# Reading a minibinder's interface with HPr

The binder covers a largely helical face of an HPr family phosphocarrier protein from the Bacteroidota/Chlorobiota group. An isoleucine, a leucine and two methionines form a hydrophobic patch there, bordered by loops and strands.

Target sequence: MITKKVTVRMKAGLHARPSSMLVKTASGFVSDFMIELQGYRINGKSILGIMMLAAECGTELQLMMDGPDEHEAMDAVVRLFAANFSEEGEAQERGEERGDEKGDDHGDEKGDDHG

The starting minibinder, 88 residues long, meets this face with several strands and its second helix.

Starting sequence: DLPGKKVLASLIDEEKGKSIIVYEKDGKKYIRLRDSKGKIRTLEISLTKKPDVKFSSPITYEELLNYTDDKDIAEAILEDYKEGEKNQ

In silico complex, binder last:
Amino acid sequence: MITKKVTVRMKAGLHARPSSMLVKTASGFVSDFMIELQGYRINGKSILGIMMLAAECGTELQLMMDGPDEHEAMDAVVRLFAANFSEEGEAQERGEERGDEKGDDHGDEKGDDHG
Amino acid sequence: DLPGKKVLASLIDEEKGKSIIVYEKDGKKYIRLRDSKGKIRTLEISLTKKPDVKFSSPITYEELLNYTDDKDIAEAILEDYKEGEKNQ
Repeated sequence: MITKKVTVRMKAGLHARPSSMLVKTASGFVSDFMIELQGYRINGKSILGIMMLAAECGTELQLMMDGPDEHEAMDAVVRLFAANFSEEGEAQERGEERGDEKGDDHGDEKGDDHG
Repeated sequence: DLPGKKVLASLIDEEKGKSIIVYEKDGKKYIRLRDSKGKIRTLEISLTKKPDVKFSSPITYEELLNYTDDKDIAEAILEDYKEGEKNQ
């Protein structure tokens, strides 16, 4: 069993989307995953358990992983928190961030380039 | 819309009028489900001794899809219900 502390950095806290992403990531591992806040412990693979923590922005959580893949599981979850669940959650954003720039200029588009 | 309640988490689709809201009132926790027609269902949820979540009433996947278009969230909530039903 290993433990680490992380901080919630999303402005809206661990709302439904970040909670869904966390559960989906953690469920890819066989290790048991628990989250503790102020002595209150929940199953980290439970979306409603996570949401019931009501972890707001700035809240510090203790993560606990216990199993044969505990290090890999911890690393994956810590990266979600470090990336602030990057709102692109699925790490998808149209396949990658680099492409996000095309056509996303100001809406002021006098764009017919005829000449 | 939830007077006297502390919202713990929400997923709101303002365009379609659907929502899933988890809140606390009087020391108890609830999930409030609103479909696109404005019908509301509220269930009490609670943690079990194996910190799984227990629902006060059953819920199905087909019903959950009335409250959100996000299949990942619907599946995760259903999984919570199923785990609590196992009485672990």

Every structure and outcome here is computed, and none has been confirmed by experiment. Each round mutates the baseline, meaning the best design so far. Residues belong to the binder unless assigned to the target.

## Val22 to Tyr and Asp80 to Ile

How do these mutations alter the interaction?

Prediction: It is greatly diminished.

Asp80, in helix 2, hydrogen-bonds to target Ser46 and the backbone of target Ile47 and Leu48, which an isoleucine side chain cannot do. Val22, in strand 2, only grazes the patch. The variant has no reliable placement, and either change could be responsible.

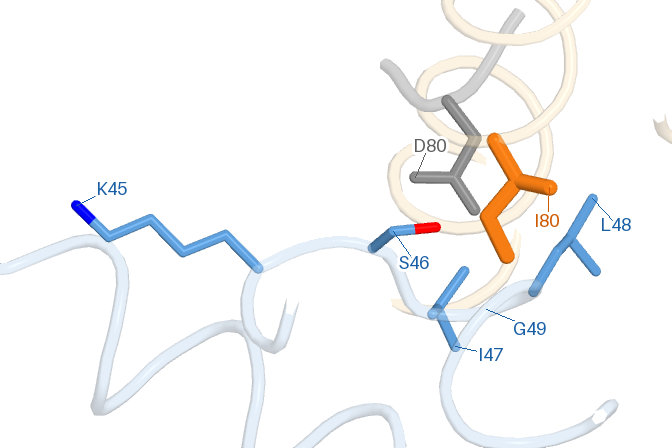
Asp80 to Ile overlaid on the baseline pose near target Ser46 to Leu48, with the old side chain gray, the new orange and the target blue. Throughout, dashed lines are the polar contacts of just the one model drawn; the text follows the consensus of the predictions, so the two can differ.

## Val53 to Tyr and Asp80 to Asn

Is there any binding penalty from this pair?

Prediction: Yes, a large one.

Val53, in strand 5, rests against target Leu48 and Met52. Tyrosine may crowd that spot, while asparagine removes Asp80's charge. No dependable complex emerges to separate these explanations.

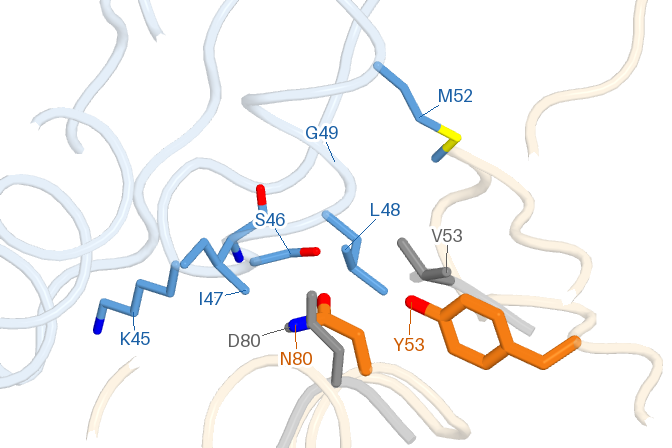
Val53 to Tyr and Asp80 to Asn overlaid on the baseline pose near target Ser46, Leu48 and Met52.

## Ser10 to Leu

If the baseline acquires this mutation, which way does binding move?

Prediction: Downward, most likely.

Ser10, in strand 1, only brushes target His15 and Ala16. Such light contact does not explain why leucine leaves the binder's placement uncertain.

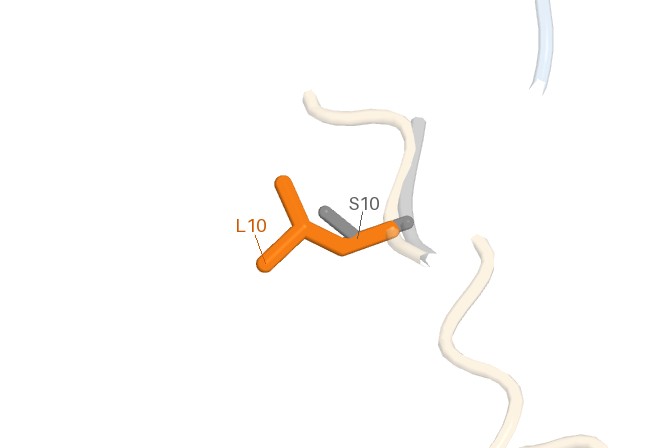
Ser10 to Leu overlaid on the baseline pose, with no target residue close enough to draw.

## Val53 to Ala

What does this mutation do to the interaction?

Prediction: It weakens it sharply.

No clear pose remains. Alanine probably falls short of target Leu48 and Met52, leaving a gap where valine's branched side chain fits.

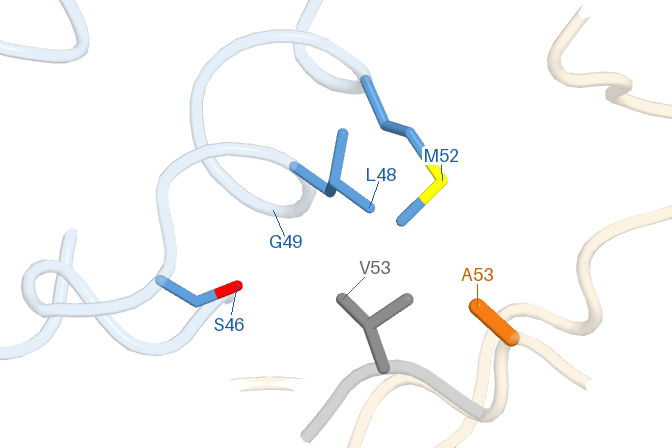
Val53 to Ala overlaid on the baseline pose near target Leu48 and Met52.

## Asp80 to Glu

Does this mutation cost any binding?

Prediction: Yes, a great deal.

Glutamate keeps the charge, yet the pose becomes unreliable. Aspartate suits the exposed backbone amides at the start of the target's helix, and one extra methylene plausibly spoils that geometry.

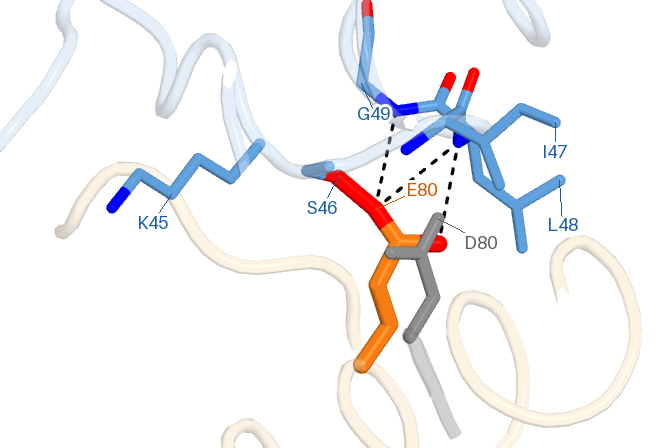
Asp80 to Glu beside target Ser46, Ile47 and Leu48.

## Ser10 to Thr

Where would binding go with this mutation?

Prediction: Probably down.

Threonine retains the hydroxyl but, like leucine, gives no trustworthy pose. The position may prefer a small side chain, although its faint contacts cannot establish that.

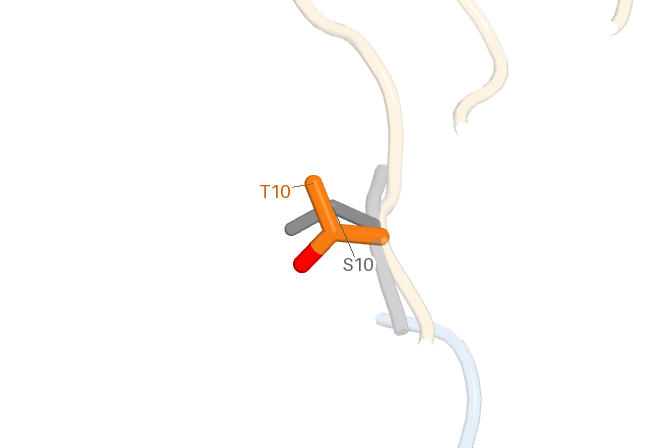
Ser10 to Thr, with no target residue near enough to show.

## Ala9 to Leu and Pro51 to Leu

How does the interaction respond to this pair?

Prediction: It is enhanced, and both mutations enter the baseline.

In strand 1, Ala9 touches only target Met51, whereas leucine also reaches target Gly13, Leu14, His15 and Ala54. In strand 5, position 51 trades target Met34 and Ile42 for target Gly49. The binder shifts, bringing Ile20 onto target Ala16 while losing contacts that include Phe55 on target Leu48. Broader packing at position 9 may help, but neither mutation is tested alone.

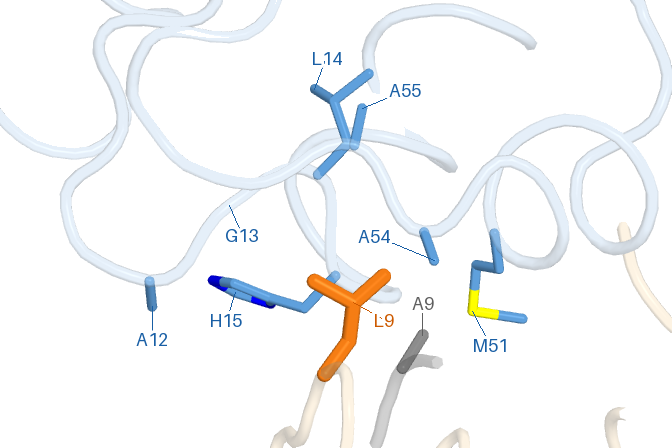
Ala9 to Leu among target Gly13, Leu14, His15, Met51 and Ala54.

## Glu83 to Arg

Any binding penalty from this mutation?

Prediction: None; it is a bonus, and Arg83 is kept.

Glu83, in helix 2, has no steady partner, while arginine skims target Asn43, Lys45 and Ser46. The binder shifts again, settling Leu51 against target Arg41 and Ile42, and Leu9 against target Ala16. Arginine's own contacts are so light that the gain may be indirect.

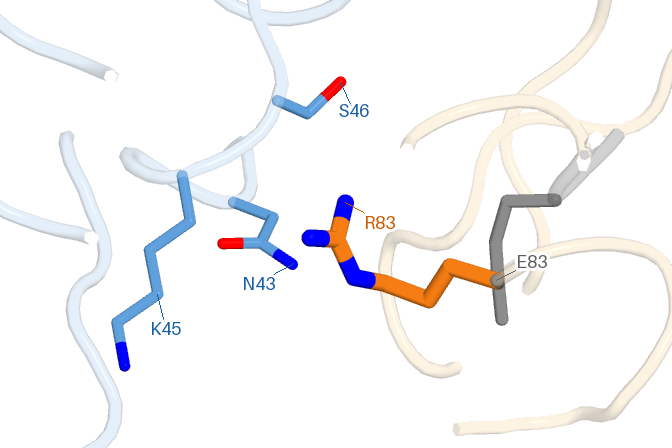
Glu83 to Arg near target Asn43, Lys45 and Ser46.

## Leu47 to Val and Asp80 to His

If the baseline takes both mutations, where does binding head?

Prediction: Steeply downward.

Leu47, in strand 4, lightly touches target Ile42 and Met52, while Asp80 still holds its hydrogen bonds. Disrupting those bonds seems the likelier cause, but the variant cannot be placed reliably.

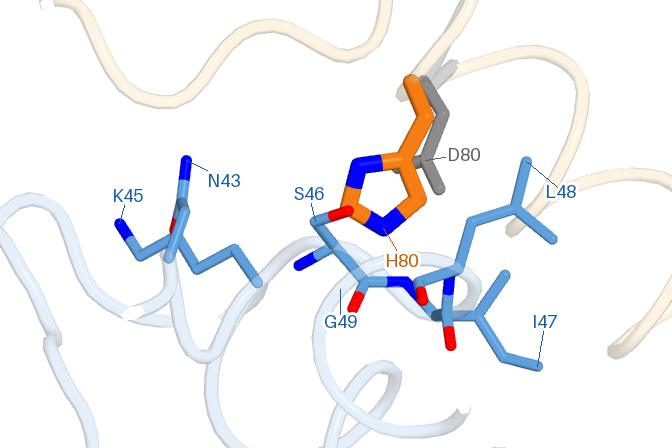
Asp80 to His overlaid on the baseline pose near target Ser46, Ile47 and Leu48.

## Leu9 to Asn

How does this mutation change the interaction?

Prediction: It is greatly enhanced, so Asn9 joins the baseline.

Leucine lies against target His15, Ala16 and Met51. Asparagine keeps the methionine contact and hydrogen-bonds to the backbone of target Leu14 and Met51. Its amide apparently ties a target loop and helix to the binder as no hydrocarbon side chain can. Ile73 also regains contact with target Ile47.

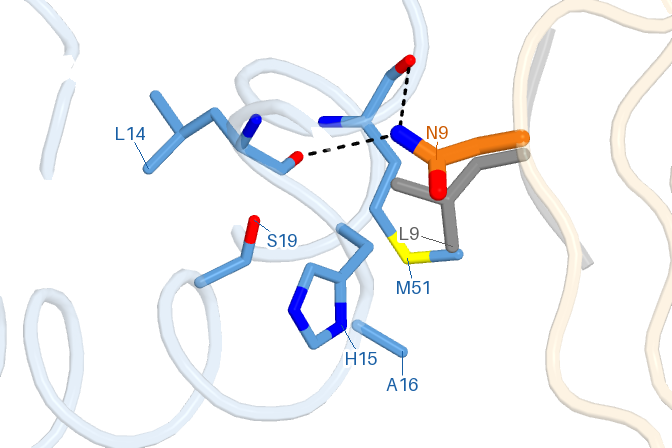
Leu9 to Asn beside target Leu14, His15, Ala16 and Met51.

## Leu8 to Val and Asp80 to Ser

Do these mutations carry a binding penalty?

Prediction: Yes, a heavy one.

Serine keeps Asp80's hydrogen-bond partners, losing only the packing against target Ser46. Val8, in strand 1, retains target Ala54 and adds target Met52. The contacts hardly explain the drop. Perhaps neutral serine bonds more weakly than a carboxylate, though Val8 may contribute.

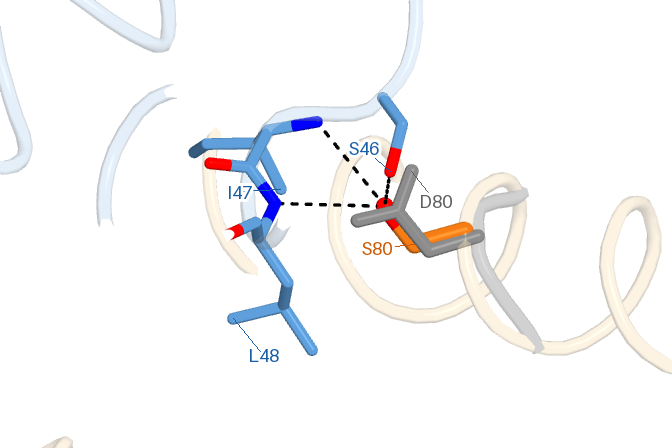
Asp80 to Ser near target Ser46, Ile47 and Leu48, with the old binder overlaid on the new pose.

## Leu47 to Tyr

Which direction would binding take with this mutation?

Prediction: Probably neither; Leu47 stays.

Tyrosine keeps leucine's contact with target Met52 and reaches target Ile42, which Leu51 gives up. That exchange may simply cancel out.

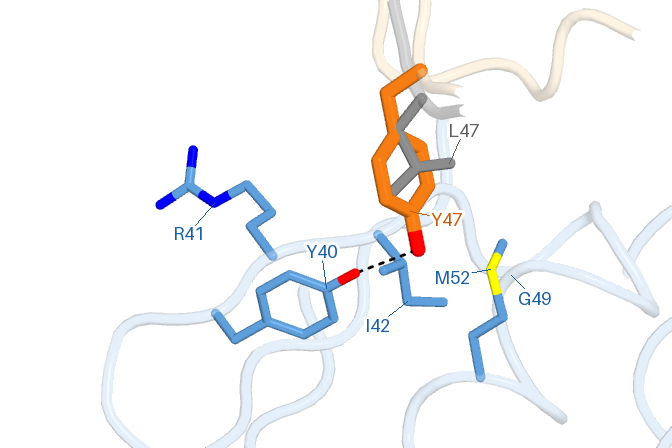
Leu47 to Tyr near target Ile42 and Met52.

## Asn9 to Tyr and Asp72 to Leu

What happens to the interaction with this pair?

Prediction: It is much diminished.

Tyr9 lies against target His15, Ala16 and Met51 without asparagine's backbone bonds. In helix 2, Leu72 loses aspartate's salt bridge to target Lys24. Either loss could matter.

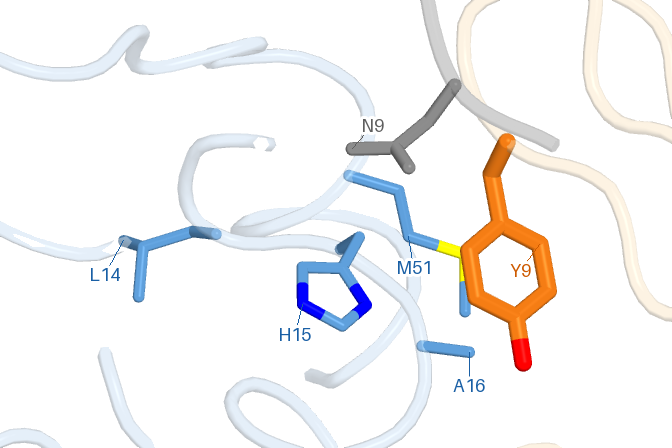
Asn9 to Tyr beside target Leu14, His15, Ala16 and Met51.

## Arg83 to Gln

Is there a binding cost to this mutation?

Prediction: None, and no bonus either, so Arg83 remains.

Arginine now hydrogen-bonds to the backbone of target Lys45, whereas glutamine finds no lasting partner. That bond seems dispensable, so the earlier gain may reflect removing glutamate's negative charge.

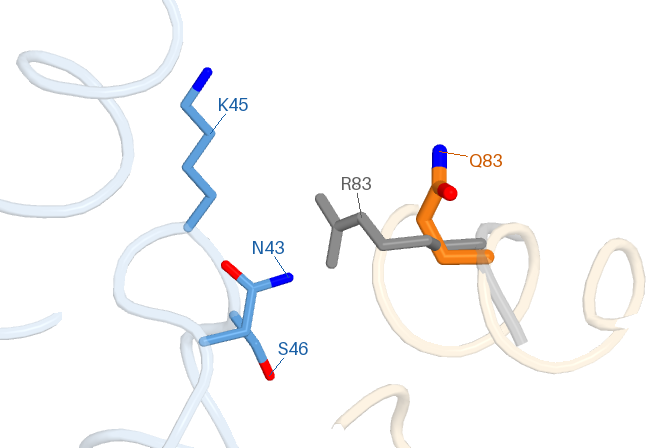
Arg83 to Gln near target Asn43, Lys45 and Ser46.

## Asp72 to Arg

Suppose the baseline acquires this mutation: where does binding move?

Prediction: Probably nowhere; Asp72 is retained.

Arginine gives up the salt bridge but lies against target Ser20 and Lys24. This tolerance points toward Tyr9 as the trouble in the earlier pair, although Leu72 is not tested alone.

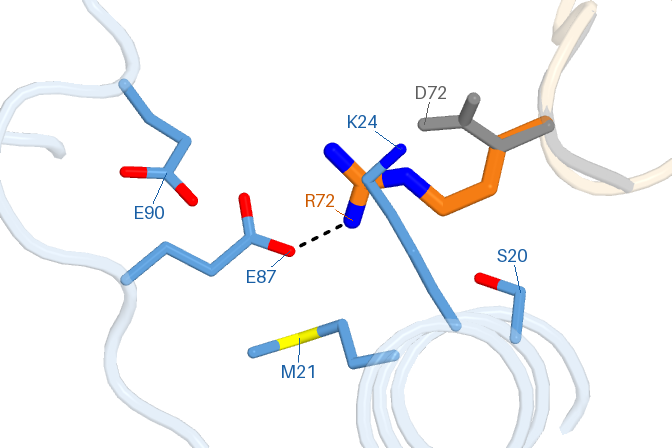
Asp72 to Arg near target Ser20 and Lys24, with the old binder overlaid on the new pose.

## Val22 to Tyr

How does this mutation alone affect the interaction?

Prediction: It is diminished.

Where valine barely reaches, tyrosine presses on target Leu48, Met51 and Met52 and hydrogen-bonds to that leucine's backbone. Neighboring contacts rearrange, with Ile45 moving from target Met52 to target Leu48, Leu8 leaving target Ala54, and Leu51 leaving target Met34. The ring may disturb more than it adds.

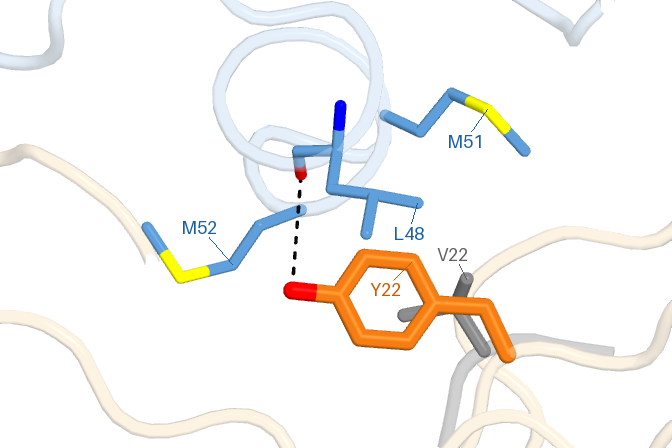
Val22 to Tyr beside target Leu48, Met51 and Met52.

## Asn9 to Phe and Ile73 to His

Any binding penalty from these two?

Prediction: Yes, a penalty.

Phe9 touches target Ala16 and Met51 but lacks asparagine's hydrogen bonds. His73, in helix 2, preserves packing on target Ala16 and Ile47 and adds a bond to that alanine's backbone. Leu11 and Ile31 lose their contacts. The result fits a preference for Asn9 without isolating it.

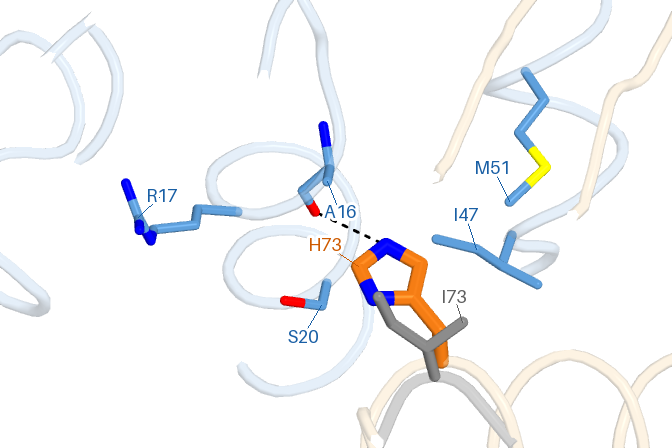
Ile73 to His near target Ala16 and Ile47, with the old binder overlaid on the new pose.

## Lys29 to His

Which way would this mutation send binding?

Prediction: It likely stays flat, and Lys29 is kept.

Both side chains reach from strand 3 to target Met52, suggesting that this contact does not depend on lysine's charge.

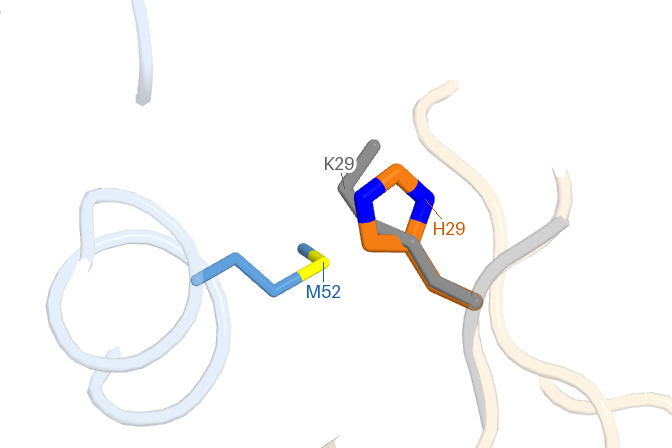
Lys29 to His beside target Met52, with the old binder overlaid on the new pose.

## Phe55 to Ala

How does the interaction fare with this mutation?

Prediction: It is greatly diminished.

In the baseline, Phe55 of strand 5 rests on target Leu48, which alanine no longer reaches. Val22 gains contact with target Met51, apparently too little to replace the ring's hydrophobic cover.

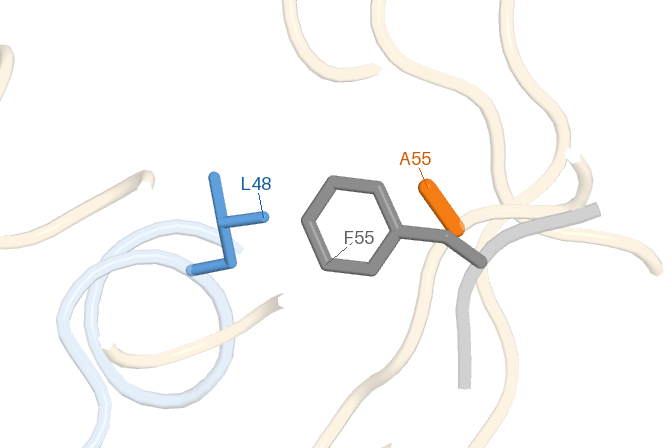
Phe55 to Ala beside target Leu48.

## What this target wants from a binder

The best design carries Ala9 to Asn, Pro51 to Leu and Glu83 to Arg, and is predicted to bind far better than the start.

Final sequence: DLPGKKVLNSLIDEEKGKSIIVYEKDGKKYIRLRDSKGKIRTLEISLTKKLDVKFSSPITYEELLNYTDDKDIAEAILEDYKRGEKNQ

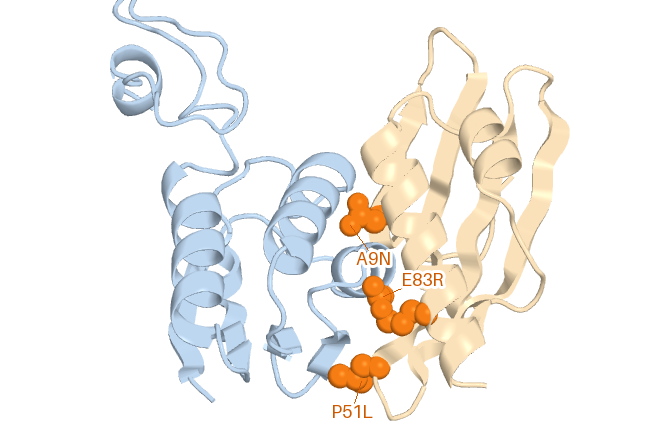
The final complex, with the target pale blue, the binder pale orange and side chains that differ from the start as orange spheres.

The predictions favor a hydrophobic center with two polar anchors. Val53 and Phe55 join Ile31 and Ile77 around target Leu48, while Ile45 and Leu47 cover target Met52. Asp80 offers a short carboxylate to target Ser46 and the adjoining backbone, and every variant replacing it fares far worse, though only glutamate is tested alone. Asn9 offers a small amide to the backbone of target Leu14 and Met51.

Positions 29, 47 and 72 tolerate the single mutations tried, and position 83 appears to prefer arginine or glutamine to glutamate. The predictions argue against shrinking Val53 or Phe55 to alanine, enlarging Ser10, placing tyrosine at position 22, or giving up either polar anchor.